The target, a bacterial carrier domain-containing protein: MPTVDRLRRYVLESFLFTTDESALDNDDSFLDKGIIDSTGILELVTFLEQEFGIQIADEELLPENLDSIDRLVNFIHRKQS

The starting binder, a nanobody (VHH): QVQLQESGGGLVQAGGSLRLSCTTSGFTSGLIDVSWFRQAPGEEREFVGRITISDGSTRYADSVKGRFTISRDNAKNTFYLQMNSLKTEDTAVYYCAAFDADRFRLYWGQGTQVTVSS

In silico complex, binder last:
Amino acid sequence: MPTVDRLRRYVLESFLFTTDESALDNDDSFLDKGIIDSTGILELVTFLEQEFGIQIADEELLPENLDSIDRLVNFIHRKQS
Amino acid sequence: QVQLQESGGGLVQAGGSLRLSCTTSGFTSGLIDVSWFRQAPGEEREFVGRITISDGSTRYADSVKGRFTISRDNAKNTFYLQMNSLKTEDTAVYYCAAFDADRFRLYWGQGTQVTVSS
Repeated sequence: MPTVDRLRRYVLESFLFTTDESALDNDDSFLDKGIIDSTGILELVTFLEQEFGIQIADEELLPENLDSIDRLVNFIHRKQS
Repeated sequence: QVQLQESGGGLVQAGGSLRLSCTTSGFTSGLIDVSWFRQAPGEEREFVGRITISDGSTRYADSVKGRFTISRDNAKNTFYLQMNSLKTEDTAVYYCAAFDADRFRLYWGQGTQVTVSS
């Protein structure tokens, strides 16, 4: 299953509590949609590490890495290369 | 300079109560929430509860629901964790954490030890 589909499923189900694909665009800001707060960022990091087998350093917790589906896809690909 | 400092930890008998404080400084208007976590030796850090800054709403882990309450002082610099009906399994180091949207960063305090004896 493509990385984008795994990420979208997770965010829609776990943060937005919906199966409606139109509720989330790949460039939507997670901050603007209220997805990221103190528990949201920790849950997201845990999911990414477990699902994609990567380790995320504190200095990598940046909006350019984490604040949308598109940014996450690019970040995961960089970490897995 | 952003800082979080916990206080109020200590030794308490089972069934007792304790109030922890988290004093915040250096945050801007970007503060989203303040949360409490705890960690016992050899265990993973566990979410305890959260208060959302914009509306004051709270959420708690099932293990503490009904026993613990998060509140904020009138000056809005200090957040409290009121812990009632304490059990030995509540023994842990308690951490407060705050997410700052302006800096896109989760900040942690140093932790305060709570020990519940039988």

Residues are numbered sequentially along each chain, not by an antibody scheme. The site on the target comprised Leu31, Ser38, Thr39, Ile41, Leu42, Pro63, Leu66 and Asp67 in helices, and Ile36, Asp37, Leu61 and Leu62 in loops. It was largely hydrophobic, with a polar stretch from Asp37 to Thr39. All structures and effects on binding described here came from computation rather than experiment. Each mutant was made from and compared with the running best, initially the starting design.

D33Y replaced the binder's CDR1 Asp33, which hydrogen-bonded to the side chain and backbone of target Ser38 while lying near the like charge of Asp37. The mutation was predicted to weaken binding. The mutant could not be placed reliably on the target, perhaps because a bulky ring cannot reproduce those hydrogen bonds.

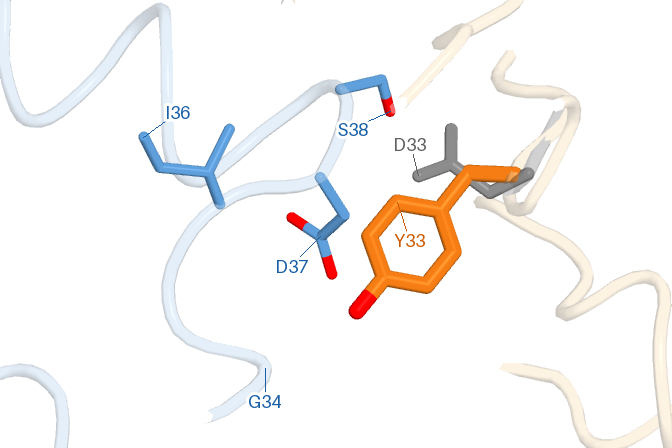
D33Y laid onto the earlier pose, with the old side chain gray, the new one orange, and target Gly34, Ile36, Asp37 and Ser38 blue. Dashes in these pictures mark polar contacts in a single prediction; the text counts only contacts that most of the models share.

F99I altered CDR3 Phe99, whose ring lay against target Leu31, Ile36, Asp37, Ser38 and Ile41. Predicted affinity fell. The binding mode became uncertain, suggesting that a smaller, branched side chain could not cover the same surface.

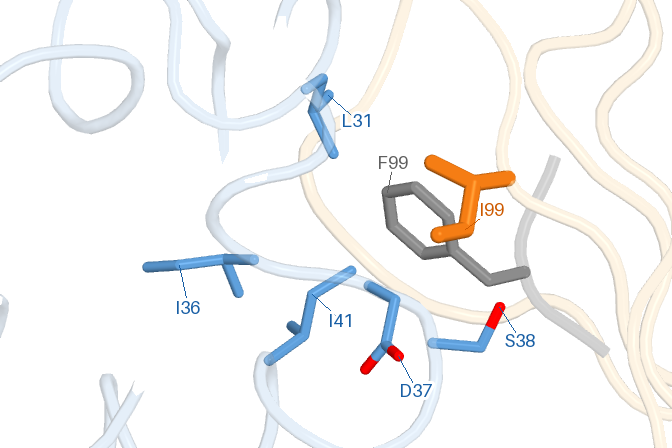
F99I beside target Leu31, Ile36, Asp37, Ser38 and Ile41.

F99M+A101L changed the same phenylalanine together with CDR3 Ala101, which only grazed target Leu31. The pair came out behind in the prediction, with no well-defined complex. Loss of the ring may again have mattered, although the effect of the leucine could not be separated.

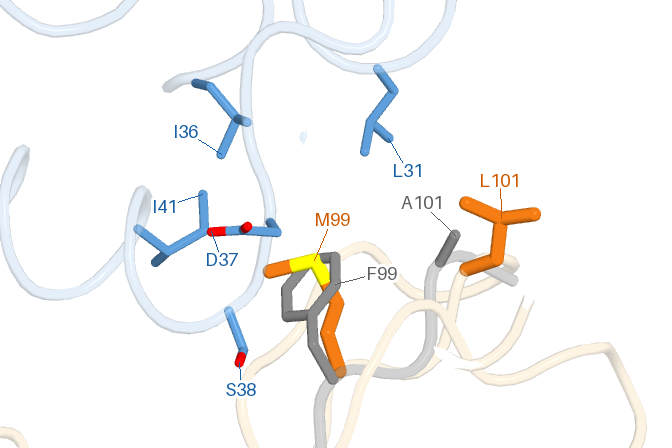
F99M+A101L with target Leu31, Ile36, Asp37, Ser38 and Ile41.

S29F put an aromatic ring at CDR1 Ser29, which had no persistent contact with the target. It was predicted to be deleterious. No dependable arrangement emerged, and the contacts offered no explanation.

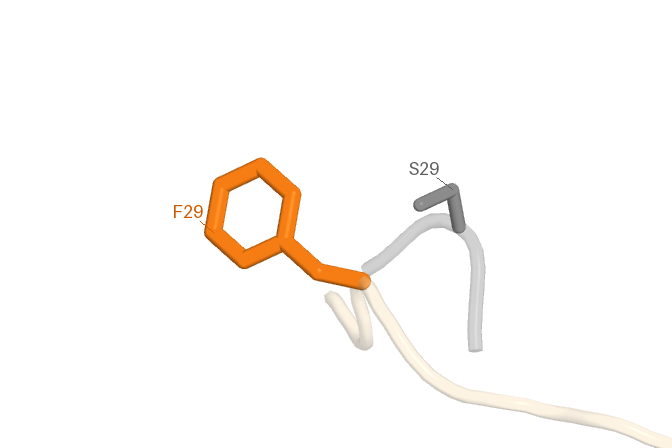
S29F, with no target residue near enough to be drawn.

D33N exchanged the binder's carboxylate, near target Asp37 and bonded to Ser38, for a neutral amide of similar size. This was predicted to diminish binding, and the binder's placement became unclear. The charged group's strength as a hydrogen-bond acceptor may have outweighed any repulsion from Asp37.

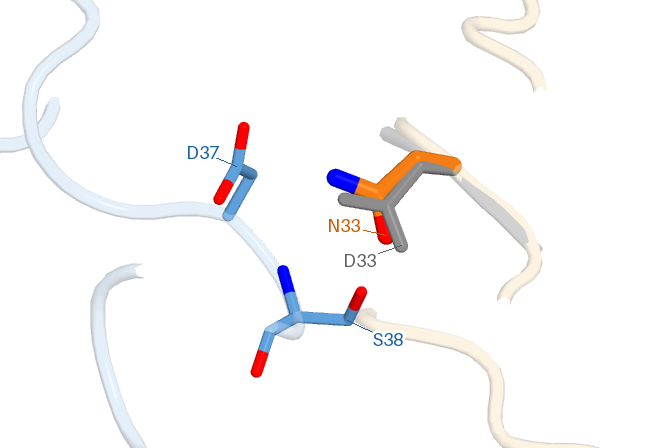
D33N superimposed on the earlier pose, with target Asp37 and Ser38.

D33R+F99N replaced two binder residues that met target Ser38, one through hydrogen bonds and the other through its ring. Predicted affinity fell sharply, and no credible complex was obtained. Polar and hydrophobic contacts probably both suffered, but their shares were unresolved.

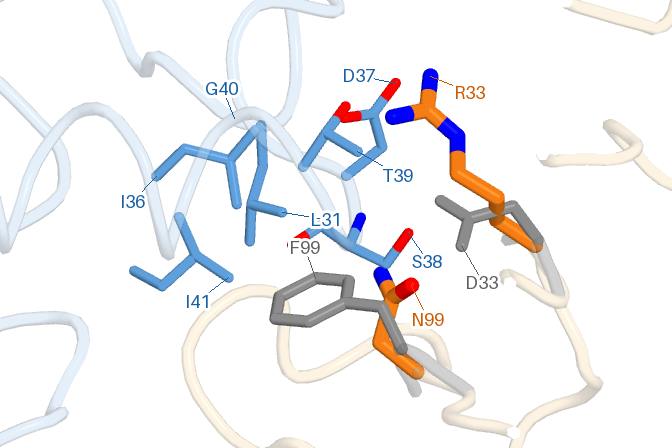
D33R+F99N laid onto the earlier pose, with target Leu31 and Ile36 through Ile41.

S35L removed the hydroxyl of CDR1 Ser35, a hydrogen-bond partner of target Ser38. The mutant came out behind in the prediction and lacked a settled orientation. Leucine cannot form that bond and may have been too large for the space.

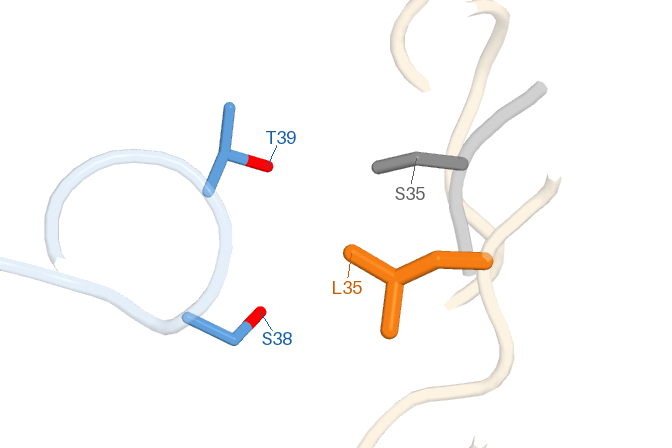
S35L next to target Ser38 and Thr39.

D33H substituted an imidazole for the binder carboxylate that engaged target Ser38. It was predicted to weaken binding greatly. The complex was poorly defined, consistent with a need for both the compact shape and the charge of aspartate.

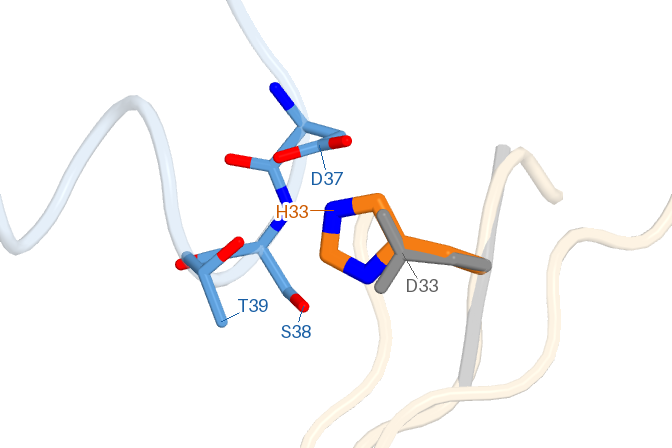
D33H overlaid on the earlier pose, with target Asp37, Ser38 and Thr39.

S35T+F104W changed the binder serine bonded to target Ser38, along with CDR3 Phe104, which contacted target Leu31, Ile36, Leu61, Leu62, Pro63 and Leu66. The pair was predicted to boost binding greatly and became the running best. Trp104 gave up Leu31, kept the other contacts and reached target Ile41 and Asp67, whereas Thr35 only brushed Ser38 and Thr39. Binder Ala101 now rested on Leu31, and Phe99 traded its packing against Ser38 for a backbone hydrogen bond. Better filling of the hydrophobic patch by the larger indole was a plausible cause, but neither mutation was tested alone.

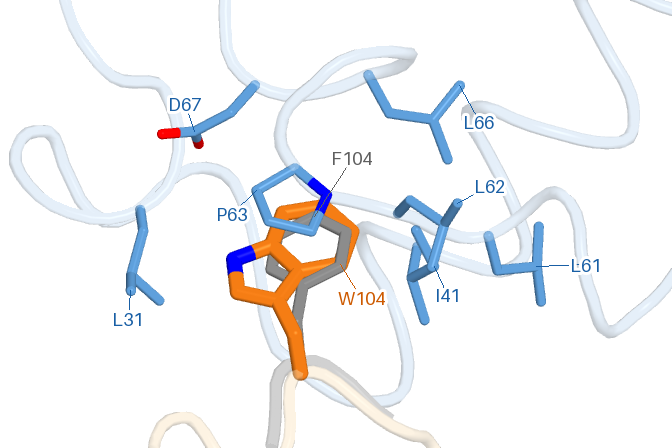
F104W among target Leu31, Ile41, Leu61, Leu62, Pro63, Leu66 and Asp67.

D33E lengthened binder Asp33, which in the new running best touched target Asp37 and kept its hydrogen bonds to Ser38. The change was predicted to be strongly deleterious, leaving no trustworthy binding mode. Since the charge was retained, the extra methylene probably put the carboxylate out of position.

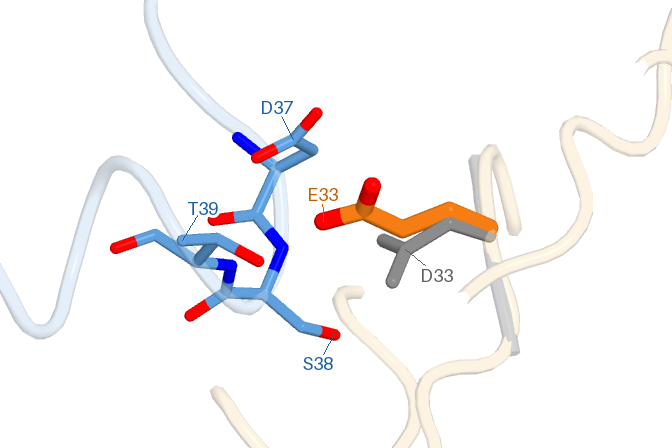
D33E laid onto the earlier pose, with target Asp37, Ser38 and Thr39.

A101S added a hydroxyl to binder Ala101, which sat against target Leu31. It was predicted to be neutral and was not carried forward. Ser101 kept the contact, suggesting that either small side chain sufficed.

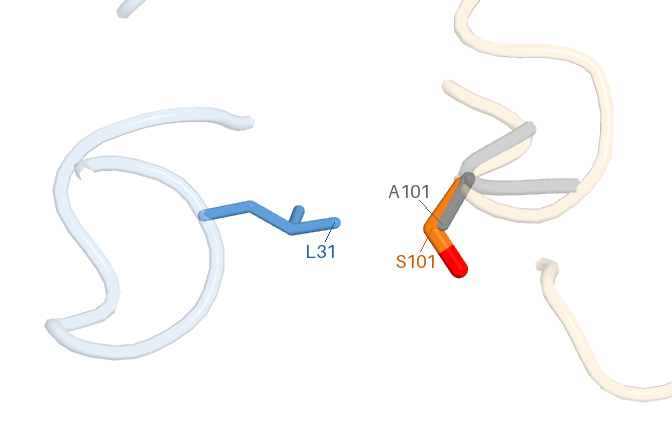
A101S beside target Leu31.

W104L removed the binder indole that spanned target Ile36, Ile41, Leu61, Leu62, Pro63, Leu66 and Asp67. Predicted affinity dropped steeply, and the mutant could not be positioned with any certainty. Leucine, though hydrophobic, was probably too small to bridge this patch.

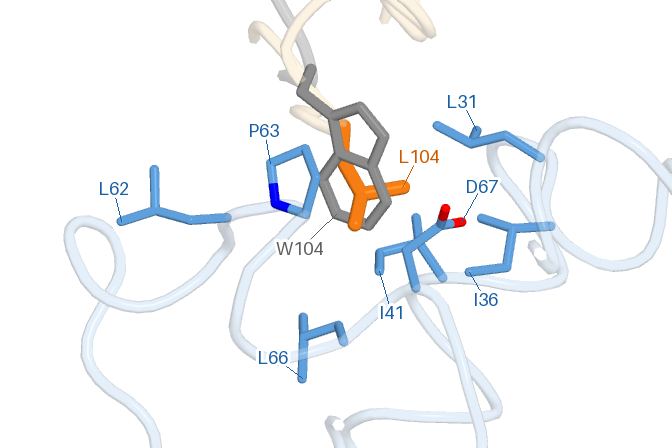
W104L with target Leu31, Ile36, Ile41, Leu62, Pro63, Leu66 and Asp67.

A101D introduced a negative charge where the binder's alanine met target Leu31. This was predicted to diminish binding. Asp101 still touched Leu31, but binder Trp104 lost contact with target Ile41. Holding a carboxylate against a nonpolar side chain likely carried a desolvation cost.

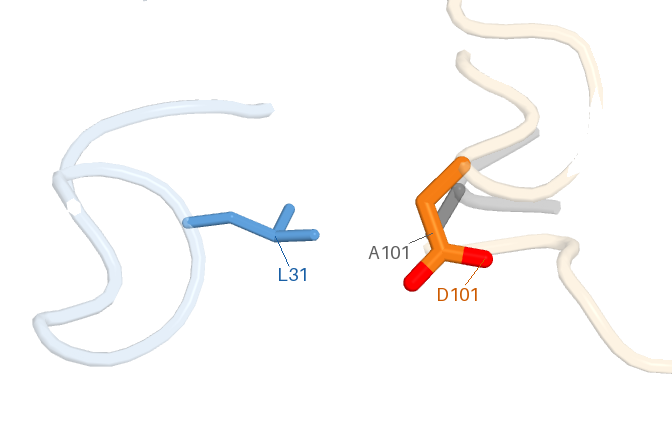
A101D beside target Leu31.

A98M+W104I enlarged CDR3 Ala98, which scarcely reached target Ser38, and replaced the tryptophan lying across the hydrophobic patch. The mutant came out far behind in the prediction, with its binding geometry unresolved. Loss of the indole would fit the result for W104L, although Met98 may also have contributed.

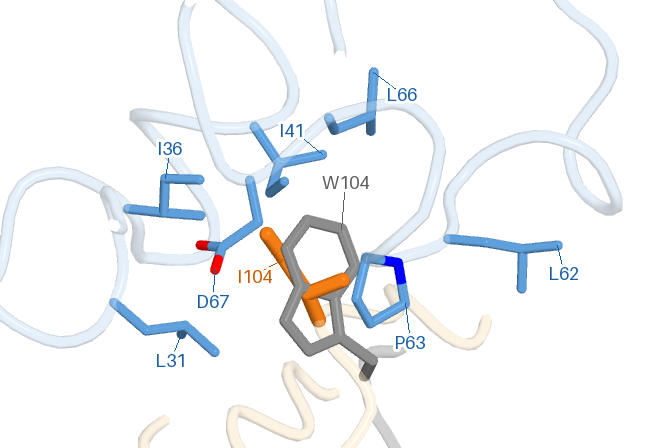
W104I with target Leu31, Ile36, Ile41, Leu62, Pro63, Leu66 and Asp67.

I32A+D102R shortened CDR1 Ile32, then in contact with target Leu31 and Asp37, and reversed the charge of CDR3 Asp102, which had no lasting target contact. Together they were predicted to weaken binding severely. No reliable complex was found. Lost packing at position 32 or an altered CDR3 conformation could have been responsible.

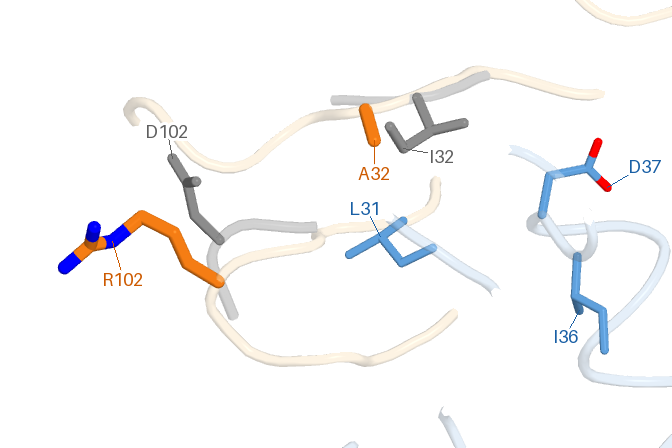
I32A+D102R with target Leu31, Ile36 and Asp37.

R50K exchanged CDR2 Arg50, which formed a salt bridge with target Asp37 and a hydrogen bond with Thr39, for another cation. Predicted affinity rose, and this mutant became the running best. Lys50 kept both interactions and also lay against Thr39. Binder Thr35 gained a hydrogen bond to target Ser38, Phe99 went from backbone bonding back to packing against that serine, and Asp33 again lay near the charge of target Asp37. The slimmer lysine may have let this polar cluster fit together better.

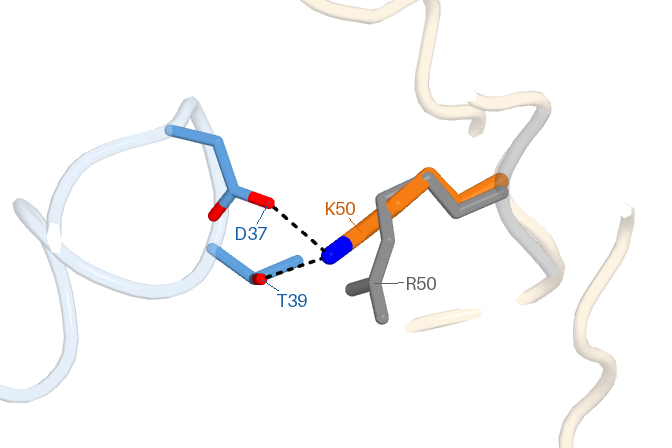
R50K facing target Asp37 and Thr39.

A101E placed a longer acidic side chain at the binder alanine adjoining target Leu31. The mutation was predicted to be deleterious. Glu101 preserved the contact, so, as with aspartate, charge beside a hydrophobic residue seemed the likely cost.

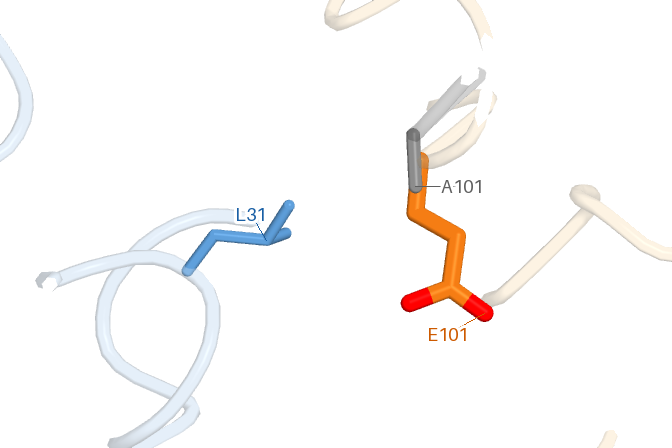
A101E beside target Leu31.

L106I moved the branch point of CDR3 Leu106, which contacted target Ser38, Ile41 and Leu42. It came out behind in the prediction. Ile106 reached the same residues, and binder Lys50 added packing against target Asp37, so the contacts did not account for the loss.

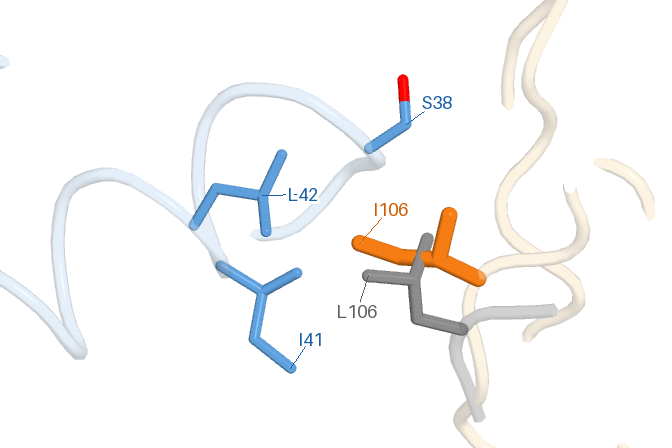
L106I against target Ser38, Ile41 and Leu42.

The best design overall was S35T+R50K+F104W: QVQLQESGGGLVQAGGSLRLSCTTSGFTSGLIDVTWFRQAPGEEREFVGKITISDGSTRYADSVKGRFTISRDNAKNTFYLQMNSLKTEDTAVYYCAAFDADRWRLYWGQGTQVTVSS

It came out far ahead of the starting design in the prediction, and its interface was modelled with confidence.

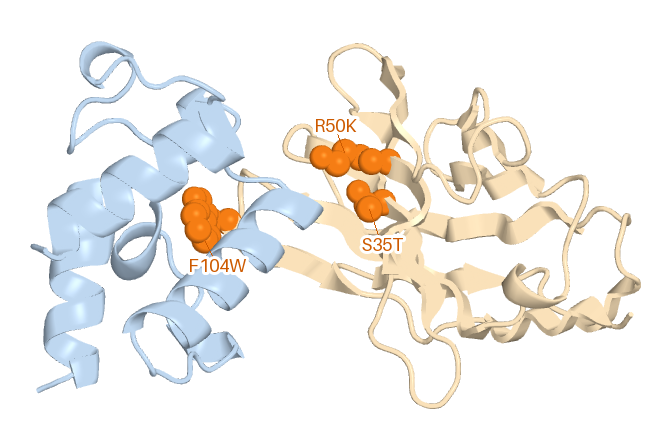
The final complex, with the target pale blue, the binder pale orange, and the side chains of S35T, R50K and F104W as orange spheres.

Against the target's hydrophobic surface, the predictions favored large aromatic residues in CDR3: Phe99 over target Ile36 and Ile41, and Trp104 extending from those residues to Leu61, Leu62, Pro63 and Leu66. Leucine was preferred to isoleucine at binder position 106. Framework Phe37 and Trp108 covered target Leu42, and Phe47 met Thr39, but these were not varied. At the polar stretch, the predictions favored Asp33 for hydrogen bonds to target Ser38, a small hydroxyl-bearing residue at position 35, and lysine over arginine at position 50, facing target Asp37 and Thr39. Thr35 and Trp104 were only ever introduced as a pair.

The predictions argued against replacing binder Asp33, even conservatively and despite the nearby like charge, and against aliphatic side chains at 99 or 104, leucine at 35, phenylalanine at 29 and the combination I32A+D102R. At binder position 101, beside target Leu31, they favored a small, uncharged residue such as alanine or serine over an acidic one.